The target is the bifunctional adenosylcobalamin biosynthesis protein from Pseudomonadota.

Target sequence: MTSSPRQILLALGGARSGKSDYAENAALAMANAGQPHGAPRPLYYLATGQAFDGEMEQRIARHQDRRSAQFQTIEEPLQLAEVIARREAQDVIMIDSIGTWITNHMMAGSALPRVIDDTLDALRLAKGSVVLVSDEIGMGIVPDNAMSREFRDHIGMMNQGVASIANTVAFMVAGLPMIMKSEDQS

Starting minibinder sequence: MSKALKAYGFGNPDNFPQMSDEEMKALLKDLTEVENDEEHEEMMKEMGVNSDEDMKKLQKAMGKYYLKH

Co-folded model of the target and the binder:
């Protein structure tokens, strides 16, 4: 009938839960689904990590080494709302990760409640499909101090906002997806 | 500390909708600490989750809690 509707997916989990792999496969599936003209949809990987993040460097290198030319890497540590707003209706973008993004804004001294609100507004108005990777902080890894409590509050607020907007919320447990929200979008 | 196996919902998936917010929060925290398939399977058995239908009941209860909080 018509093109596939916009999809917004949140993949949550701990550090080694498989959330990034799940999100990557979901984004690839969205881009490769039947489309007008038969071509795959433009597919972006937004790396929020800074140069000092070895895990982020490995993820970027992995995407570049997969021989899948589909992912076009965008490095943007701060301005998620702007990147989301620039996506066209056929675009698919994977954002990896919200946790690192919040850390970046904390280090920059940003007014995070406003930044989160602006980013959630951009997500609500997104034309394209968006796949977001985020940490579930209930895992207890964050040290107990003022900065750790601030991070926990901000990522919790962001995760709740994204989950409210998303069509699909997957809670990853040891590589196994537990689907907490699934909406048919047509 | 050992992740003591808990019978969330008293081992009956029909009880998942009646789980308290406190019990569900504890379940979600325990799930983030699962390290492998064996541990996950043991948790599911203790909760009486033995089928895809049981798993859907659990996932629905988790989603309802998470979206509320």
């Amino acid at each position: 009938m018509t093109s596939s509707p916009r999809q917004i997916l949140l993949a949550l989990g701990g550090a080694r839960s498989g959330k990034s792999d799940y999100a990557e496969n979901a984004a690839l599936a969205m881009a490769n689904a039947g489309q007008p003209h038969g071509a795959p949809r433009p597919l972006y990987y937004l790396a929020t990590g800074q140069a000092f993040d070895g895990e982020m460097e490995q993820r970027i290198a992995r995407h570049q080494d997969r021989r899948s030319a589909q992912f076009q890497t965008i490095e943007e540590p701060l301005q998620l709302a702007e990147v989301i707003a620039r996506r066209e209706a056929q675009d698919v973008i994977m954002i990896d990760s919200i946790g690192t993004w919040i850390t970046n804004h904390m280090m920059a001294g940003s007014a995070l409640p406003r930044v989160i609100d602006d980013t959630l507004d951009a997500l609500r108005l997104a034309k394209g499909s968006v796949v977001l990777v985020s940490d579930e902080i209930g895992m207890g890894i964050v040290p107990d101090n003022a900065m750790s409590r601030e991070f926990r509050d901000h990522i919790g607020m962001m995760n709740q906002g994204v989950a409210s907007i998303a069509n699909t919320v997957a809670f990853m447990v040891a590589g196994l997806p537990m689907i907490m929200k699934s909406e048919d979008q047509s | 500390m050992s992740k003591a196996l808990k019978a969330y919902g008293f081992g009956n998936p029909d009880n998942f909708p009646q789980m308290s917010d406190e019990e569900m929060k504890a379940l979600l925290k325990d799930l983030t600490e699962v390290e492998n398939d064996e541990e996950h399977e043991e948790m599911m058995k203790e909760m009486g989750v033995n089928s895809d239908e049981d798993m859907k009941k659990l996932q629905k209860a988790m989603g309802k809690y998470y979206l509320k909080h």

All structures and binding outcomes here are computer predictions, not laboratory measurements.

With the starting design as the parent, what does H40D in the binder's third helix do?

Result: Computed binding goes down sharply. H40 rests against target V173 and L176, whereas the mutant cannot be placed on the target with confidence. Aspartate is short and charged, which probably makes it a poor cover for these hydrophobic residues.

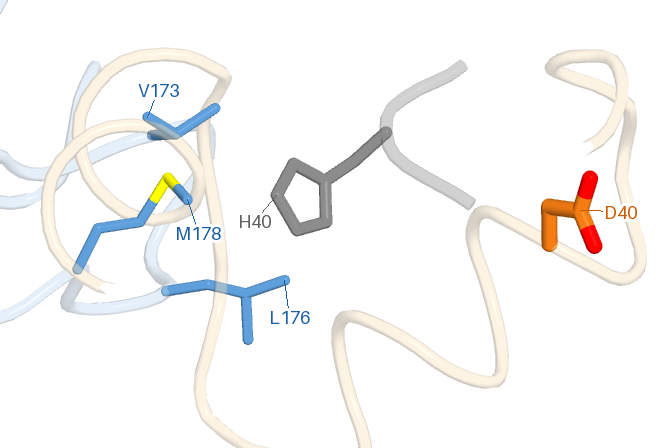
H40D overlaid on the parent's pose, with the old side chain in gray, the new one in orange, and target V173, L176 and M178 in blue. Throughout, dashed lines are the polar contacts of just the one model drawn; the text counts only contacts that most of the models share.

How does Y66H, in the binder's fourth helix, compare with the parent?

Result: Computed binding falls steeply. Y66 lies against target L12, A163 and M180, hydrogen-bonds to E136 and makes a backbone hydrogen bond with Q160. With histidine, no reliable bound arrangement emerges. Its smaller, more polar ring likely fills this site poorly.

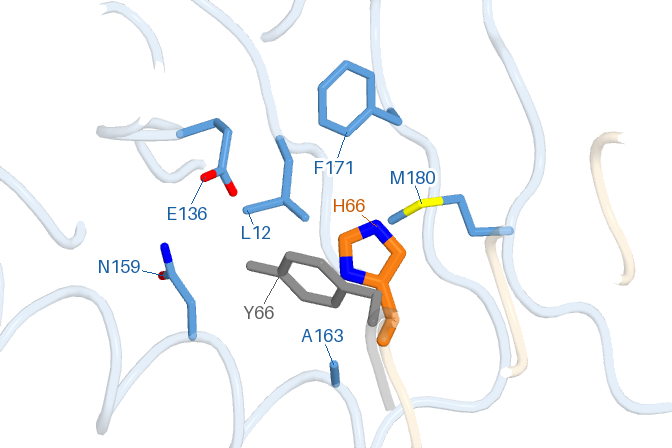
Y66H on the parent's pose, among target L12, E136, A163 and M180.

What follows from M62I, on the same helix?

Result: Computed binding goes far down. M62 reaches target F171, M178 and M180, and the mutant has no dependable placement. Isoleucine is also hydrophobic, so the likely problem is shape: a short, branched side chain lacks methionine's flexible reach.

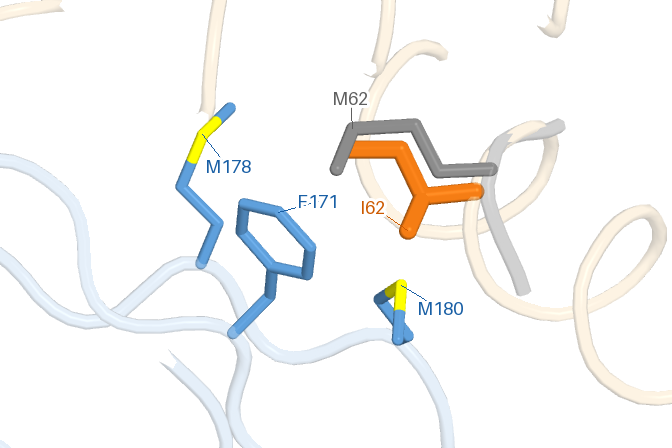
M62I on the parent's pose, beside target F171, M178 and M180.

What does L28M do in the binder's second helix?

Result: Computed binding goes up, and this mutant becomes the parent. L28 contacts target F171; methionine keeps that contact and also reaches M180. The longer chain appears to cover more of the hydrophobic face of the target's strands.

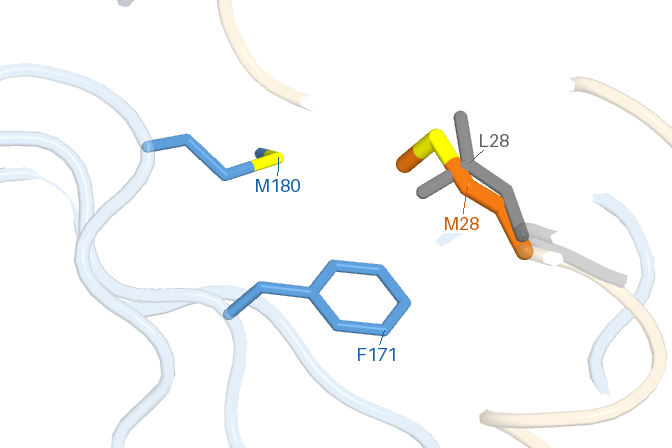
L28M with target F171 and M180.

How does the binder respond to G63Q in its fourth helix?

Result: There is a large drop in computed binding. G63 only grazes target M180, yet glutamine leaves the binder without a convincing pose. The helix may pass too close to the target here to accommodate a side chain comfortably.

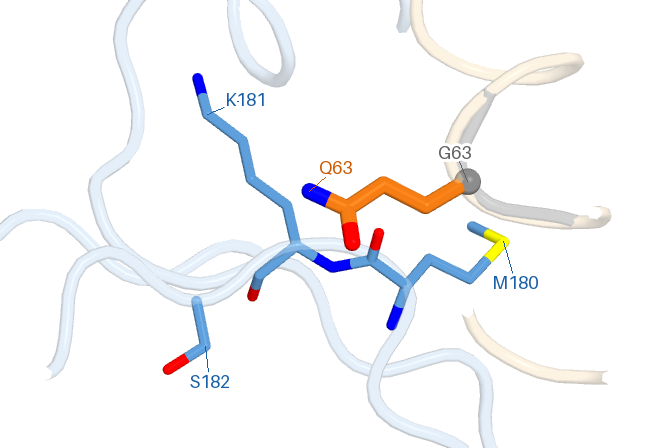
G63Q on the parent's pose, near target M180, K181 and S182.

What is the effect of H69Q, at the binder's C-terminus?

Result: Computed binding rises, so Q69 joins M28 in the parent. H69 makes a backbone hydrogen bond with target Q160, while glutamine packs against that residue instead. A flexible polar side chain may settle more easily beside this target helix, though the contacts alone do not explain the gain.

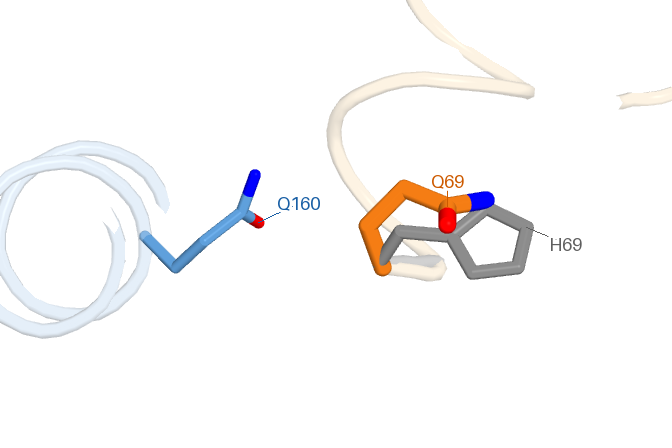
H69Q with target Q160.

What happens when the binder's fourth helix carries Y66A?

Result: Computed binding goes down heavily. In the current parent, Y66 touches target L12, Q160, A163 and M180 and retains its backbone hydrogen bond with Q160. The mutant yields no trustworthy complex, presumably because removing the ring leaves a hollow between the proteins.

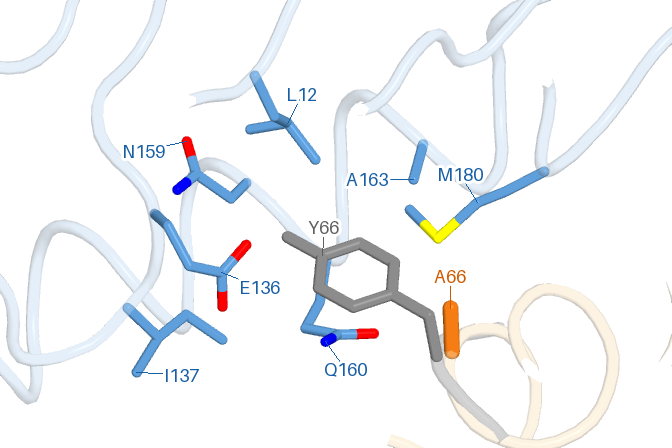
Y66A on the parent's pose, among target L12, Q160, A163 and M180.

And what of Y66F, at the same position?

Result: Computed binding goes down, though less than with histidine or alanine. Phenylalanine still meets target L12, A163 and M180 but loses both the packing and the backbone hydrogen bond with Q160. A new contact between binder T32 and target I137 does not make up the difference. The large ring seems to do much of the work, with the hydroxyl helping to seat it among polar neighbors.

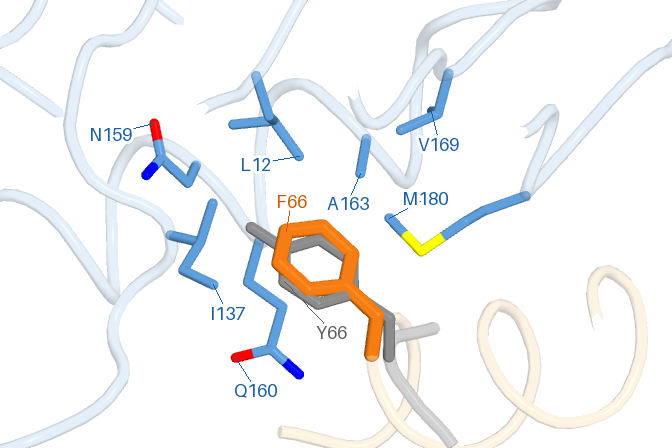
Y66F with target L12, I137, Q160, A163 and M180.

How does Q59V, earlier in the fourth helix, fare?

Result: Computed binding drops a long way. Q59 spans target M178 and I179, while valine touches only M178. The shorter reach probably matters, and valine's low preference for helices may add to the cost.

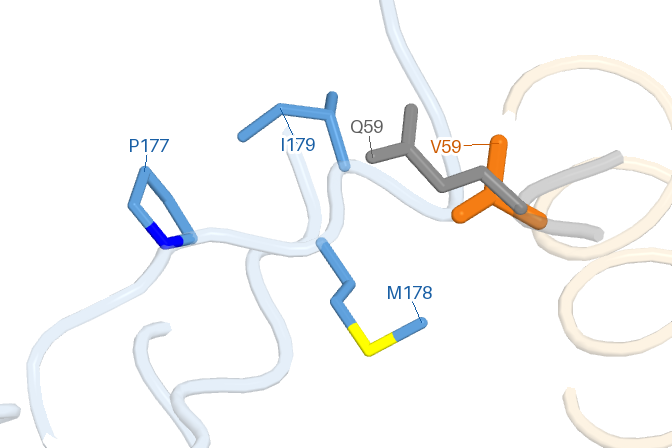
Q59V with target P177, M178 and I179.

What does the change G63A do to the binder?

Result: It sends computed binding sharply down. Alanine sits against target M180, which glycine scarcely reaches. An added contact need not be favorable: even a methyl group may keep the helix from settling into its preferred position.

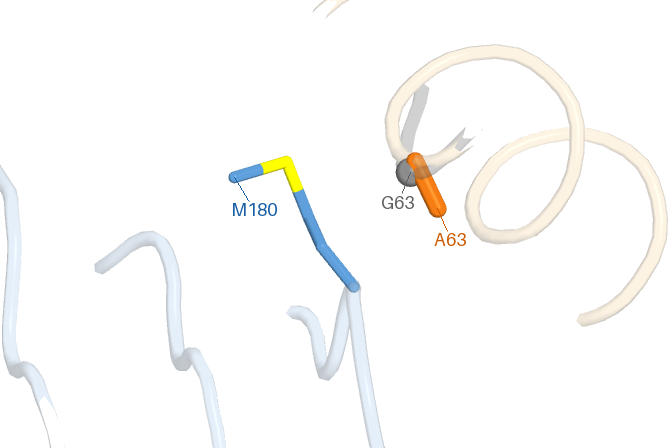
G63A with target M180.

What comes of V34I, in the loop after the binder's second helix?

Result: Computed binding stays about level, and the parent keeps valine. Either residue contacts target V173. Binder M28 and K29 also pick up contacts with target M139, with no clear benefit. This loop position seems to tolerate a slightly larger hydrophobic residue.

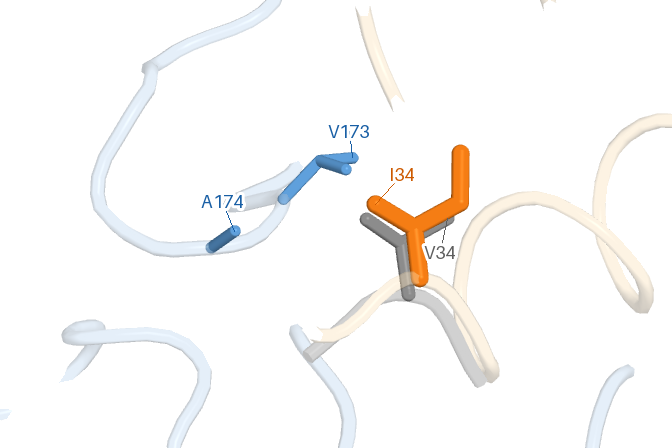
V34I with target V173 and A174.

How does T32F, in the binder's second helix, affect the prediction?

Result: Computed binding goes down steeply. T32 is tucked against target M139 and F171 in this parent, and the mutant's placement is uncertain. Those neighbors are hydrophobic, but a space that suits threonine is probably too small for a phenyl ring.

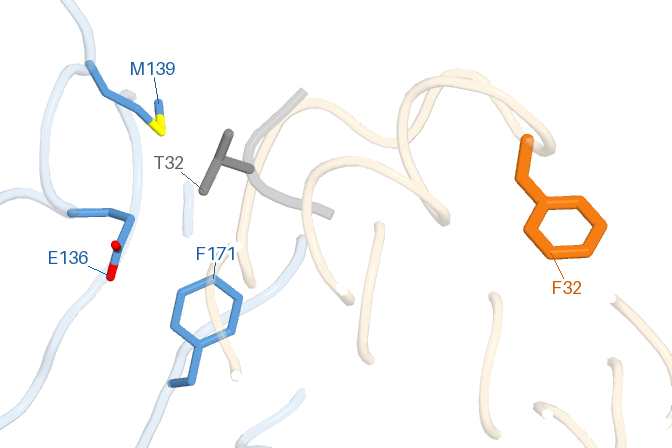
T32F on the parent's pose, beside target E136, M139 and F171.

What happens with G63L in the binder's fourth helix?

Result: Computed binding falls far below the parent's. Leucine goes beyond glycine's faint touch to press on target M180 and K181. Binder Y66 gains packing and a hydrogen bond with target N159, and binder L67 gains a backbone hydrogen bond with target Q160. However, binder M28, Q59 and L67 lose their contacts with target M180, M178 and K181, respectively. The added bulk appears to shift the binder out of a better fit.

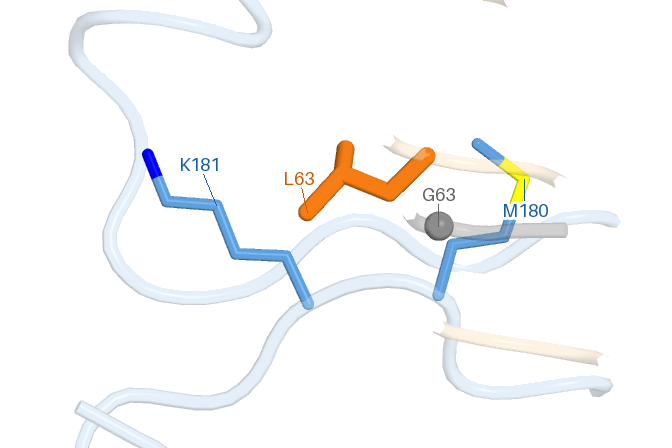
G63L with target M180 and K181.

Where does G63K leave the binder?

Result: Computed binding is down by a wide margin. Glycine's light brush with target M180 gives way to a complex that cannot be modelled reliably. Repulsion from target K181 could contribute, but uncharged replacements also do badly, so crowding is the simpler inference.

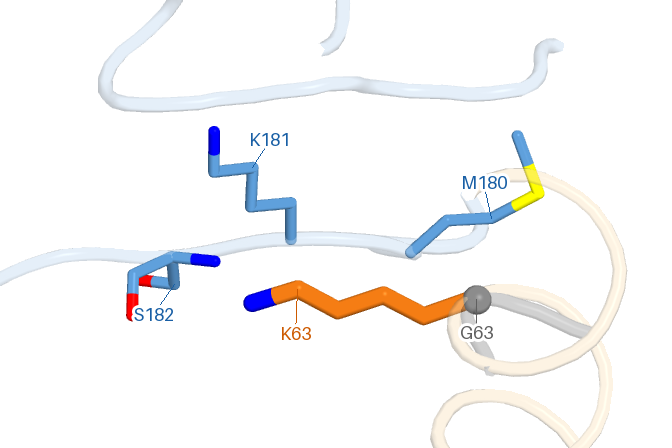
G63K on the parent's pose, near target M180, K181 and S182.

What does D37K do in the binder's third helix?

Result: Computed binding goes up, and the parent now carries K37 along with M28 and Q69. D37 only skims target A174, whereas lysine lies against L176. Its long hydrocarbon stem can plausibly cover that leucine while its charged tip stays in water. The reversal of charge may also play a part.

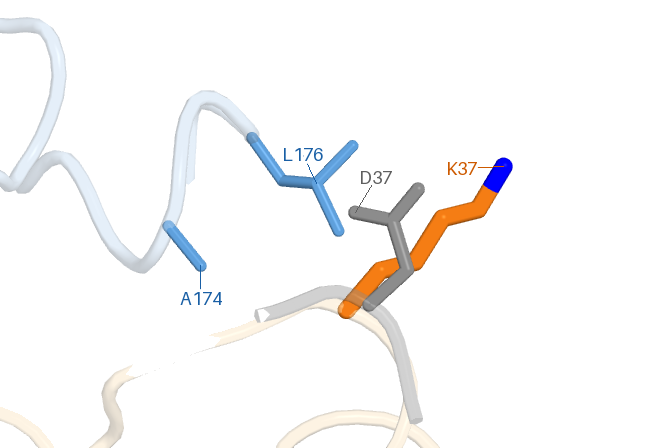
D37K with target A174 and L176.

How does H40L, a turn further along that helix, compare?

Result: Computed binding is essentially unchanged, and H40 stays in the parent. Leucine meets target V173 and L176 just as histidine does, although binder L31 loses touch with target M178. Taken with H40D, this suggests that the position needs packing surface more than histidine's particular chemistry.

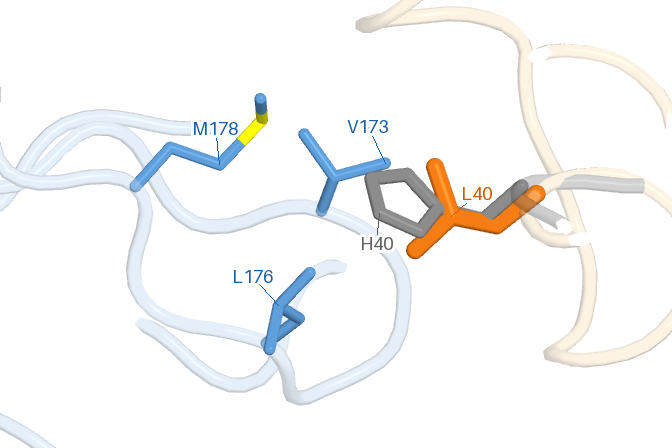
H40L with target V173, L176 and M178.

What is the effect of M28H in the binder's second helix?

Result: Computed binding goes down greatly. Histidine keeps methionine's contact with target F171 but gives up M180. Leucine also lacks the M180 contact; histidine may pay a further price for placing a polar ring on a hydrophobic surface.

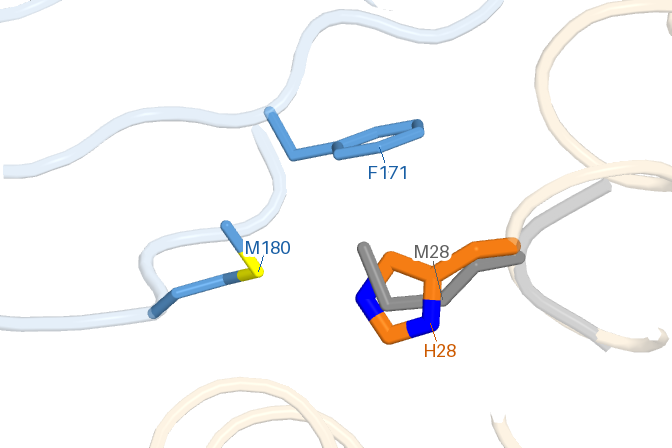
M28H with target F171 and M180.

What follows from G63S in the binder's fourth helix?

Result: Computed binding drops sharply. Where glycine hardly touches target M180, serine packs against it and hydrogen-bonds to its backbone. That bond apparently cannot repay the cost of fitting in a side chain, in keeping with every other replacement tried here.

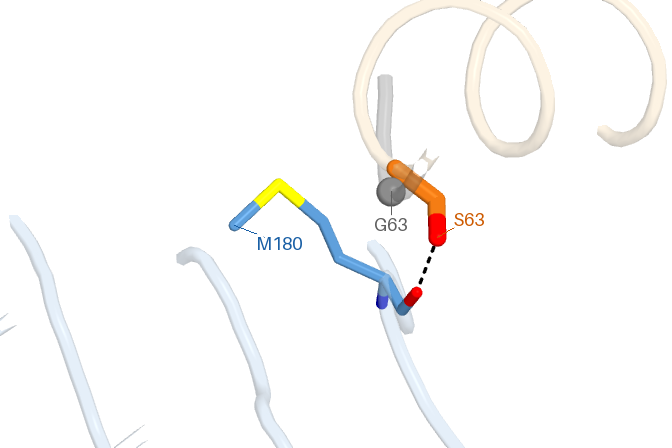
G63S with target M180.

The best design of the series combines L28M, D37K and H69Q, and its computed binding is far above that of the start.

Final sequence: MSKALKAYGFGNPDNFPQMSDEEMKALMKDLTEVENKEEHEEMMKEMGVNSDEDMKKLQKAMGKYYLKQ

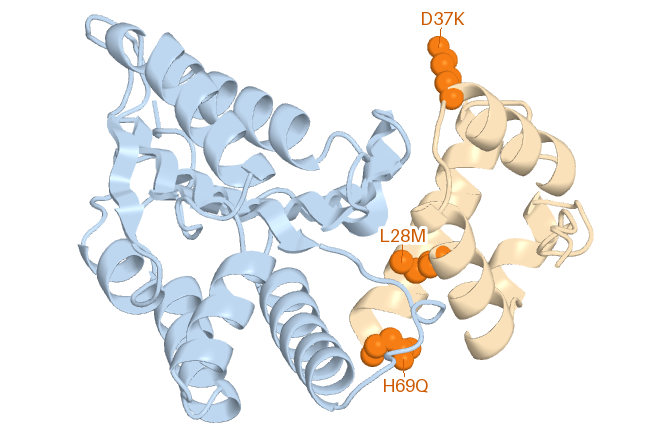
The final complex, with the target in pale blue, the binder in pale orange, and the side chains changed by L28M, D37K and H69Q as orange spheres.

The predictions favor a binder that covers the hydrophobic strand residues F171, V173, L176, M178 and M180 of this target. In the confidently modelled final interface, flexible methionines at binder positions 28 and 62 bridge target F171 and M180, while binder L31 and L58 join M62 against target M178. Target V173 and L176 are best met by side chains with nonpolar surface to offer: valine or isoleucine at binder position 34, lysine at 37, and histidine or leucine at 40.

Along the binder's fourth helix, the predictions favor tyrosine at 66, whose ring lies among target L12, A163 and M180 and which hydrogen-bonds to target E136 in the final model. Binder L67 adds contacts with target A163 and K181. Glutamine suits position 59, where it reaches target I179 and bonds to its backbone. Glutamine is also preferred to histidine at 69, although it is not among the final model's interface contacts.

The changes that the predictions disfavor are aspartate at binder position 40, histidine at 28, the beta-branched valine at 59 and isoleucine at 62, a bulky ring at 32, and smaller substitutes for Y66. Position 63 is best left as glycine: every side chain tried there sends computed binding far down, even those that add contacts.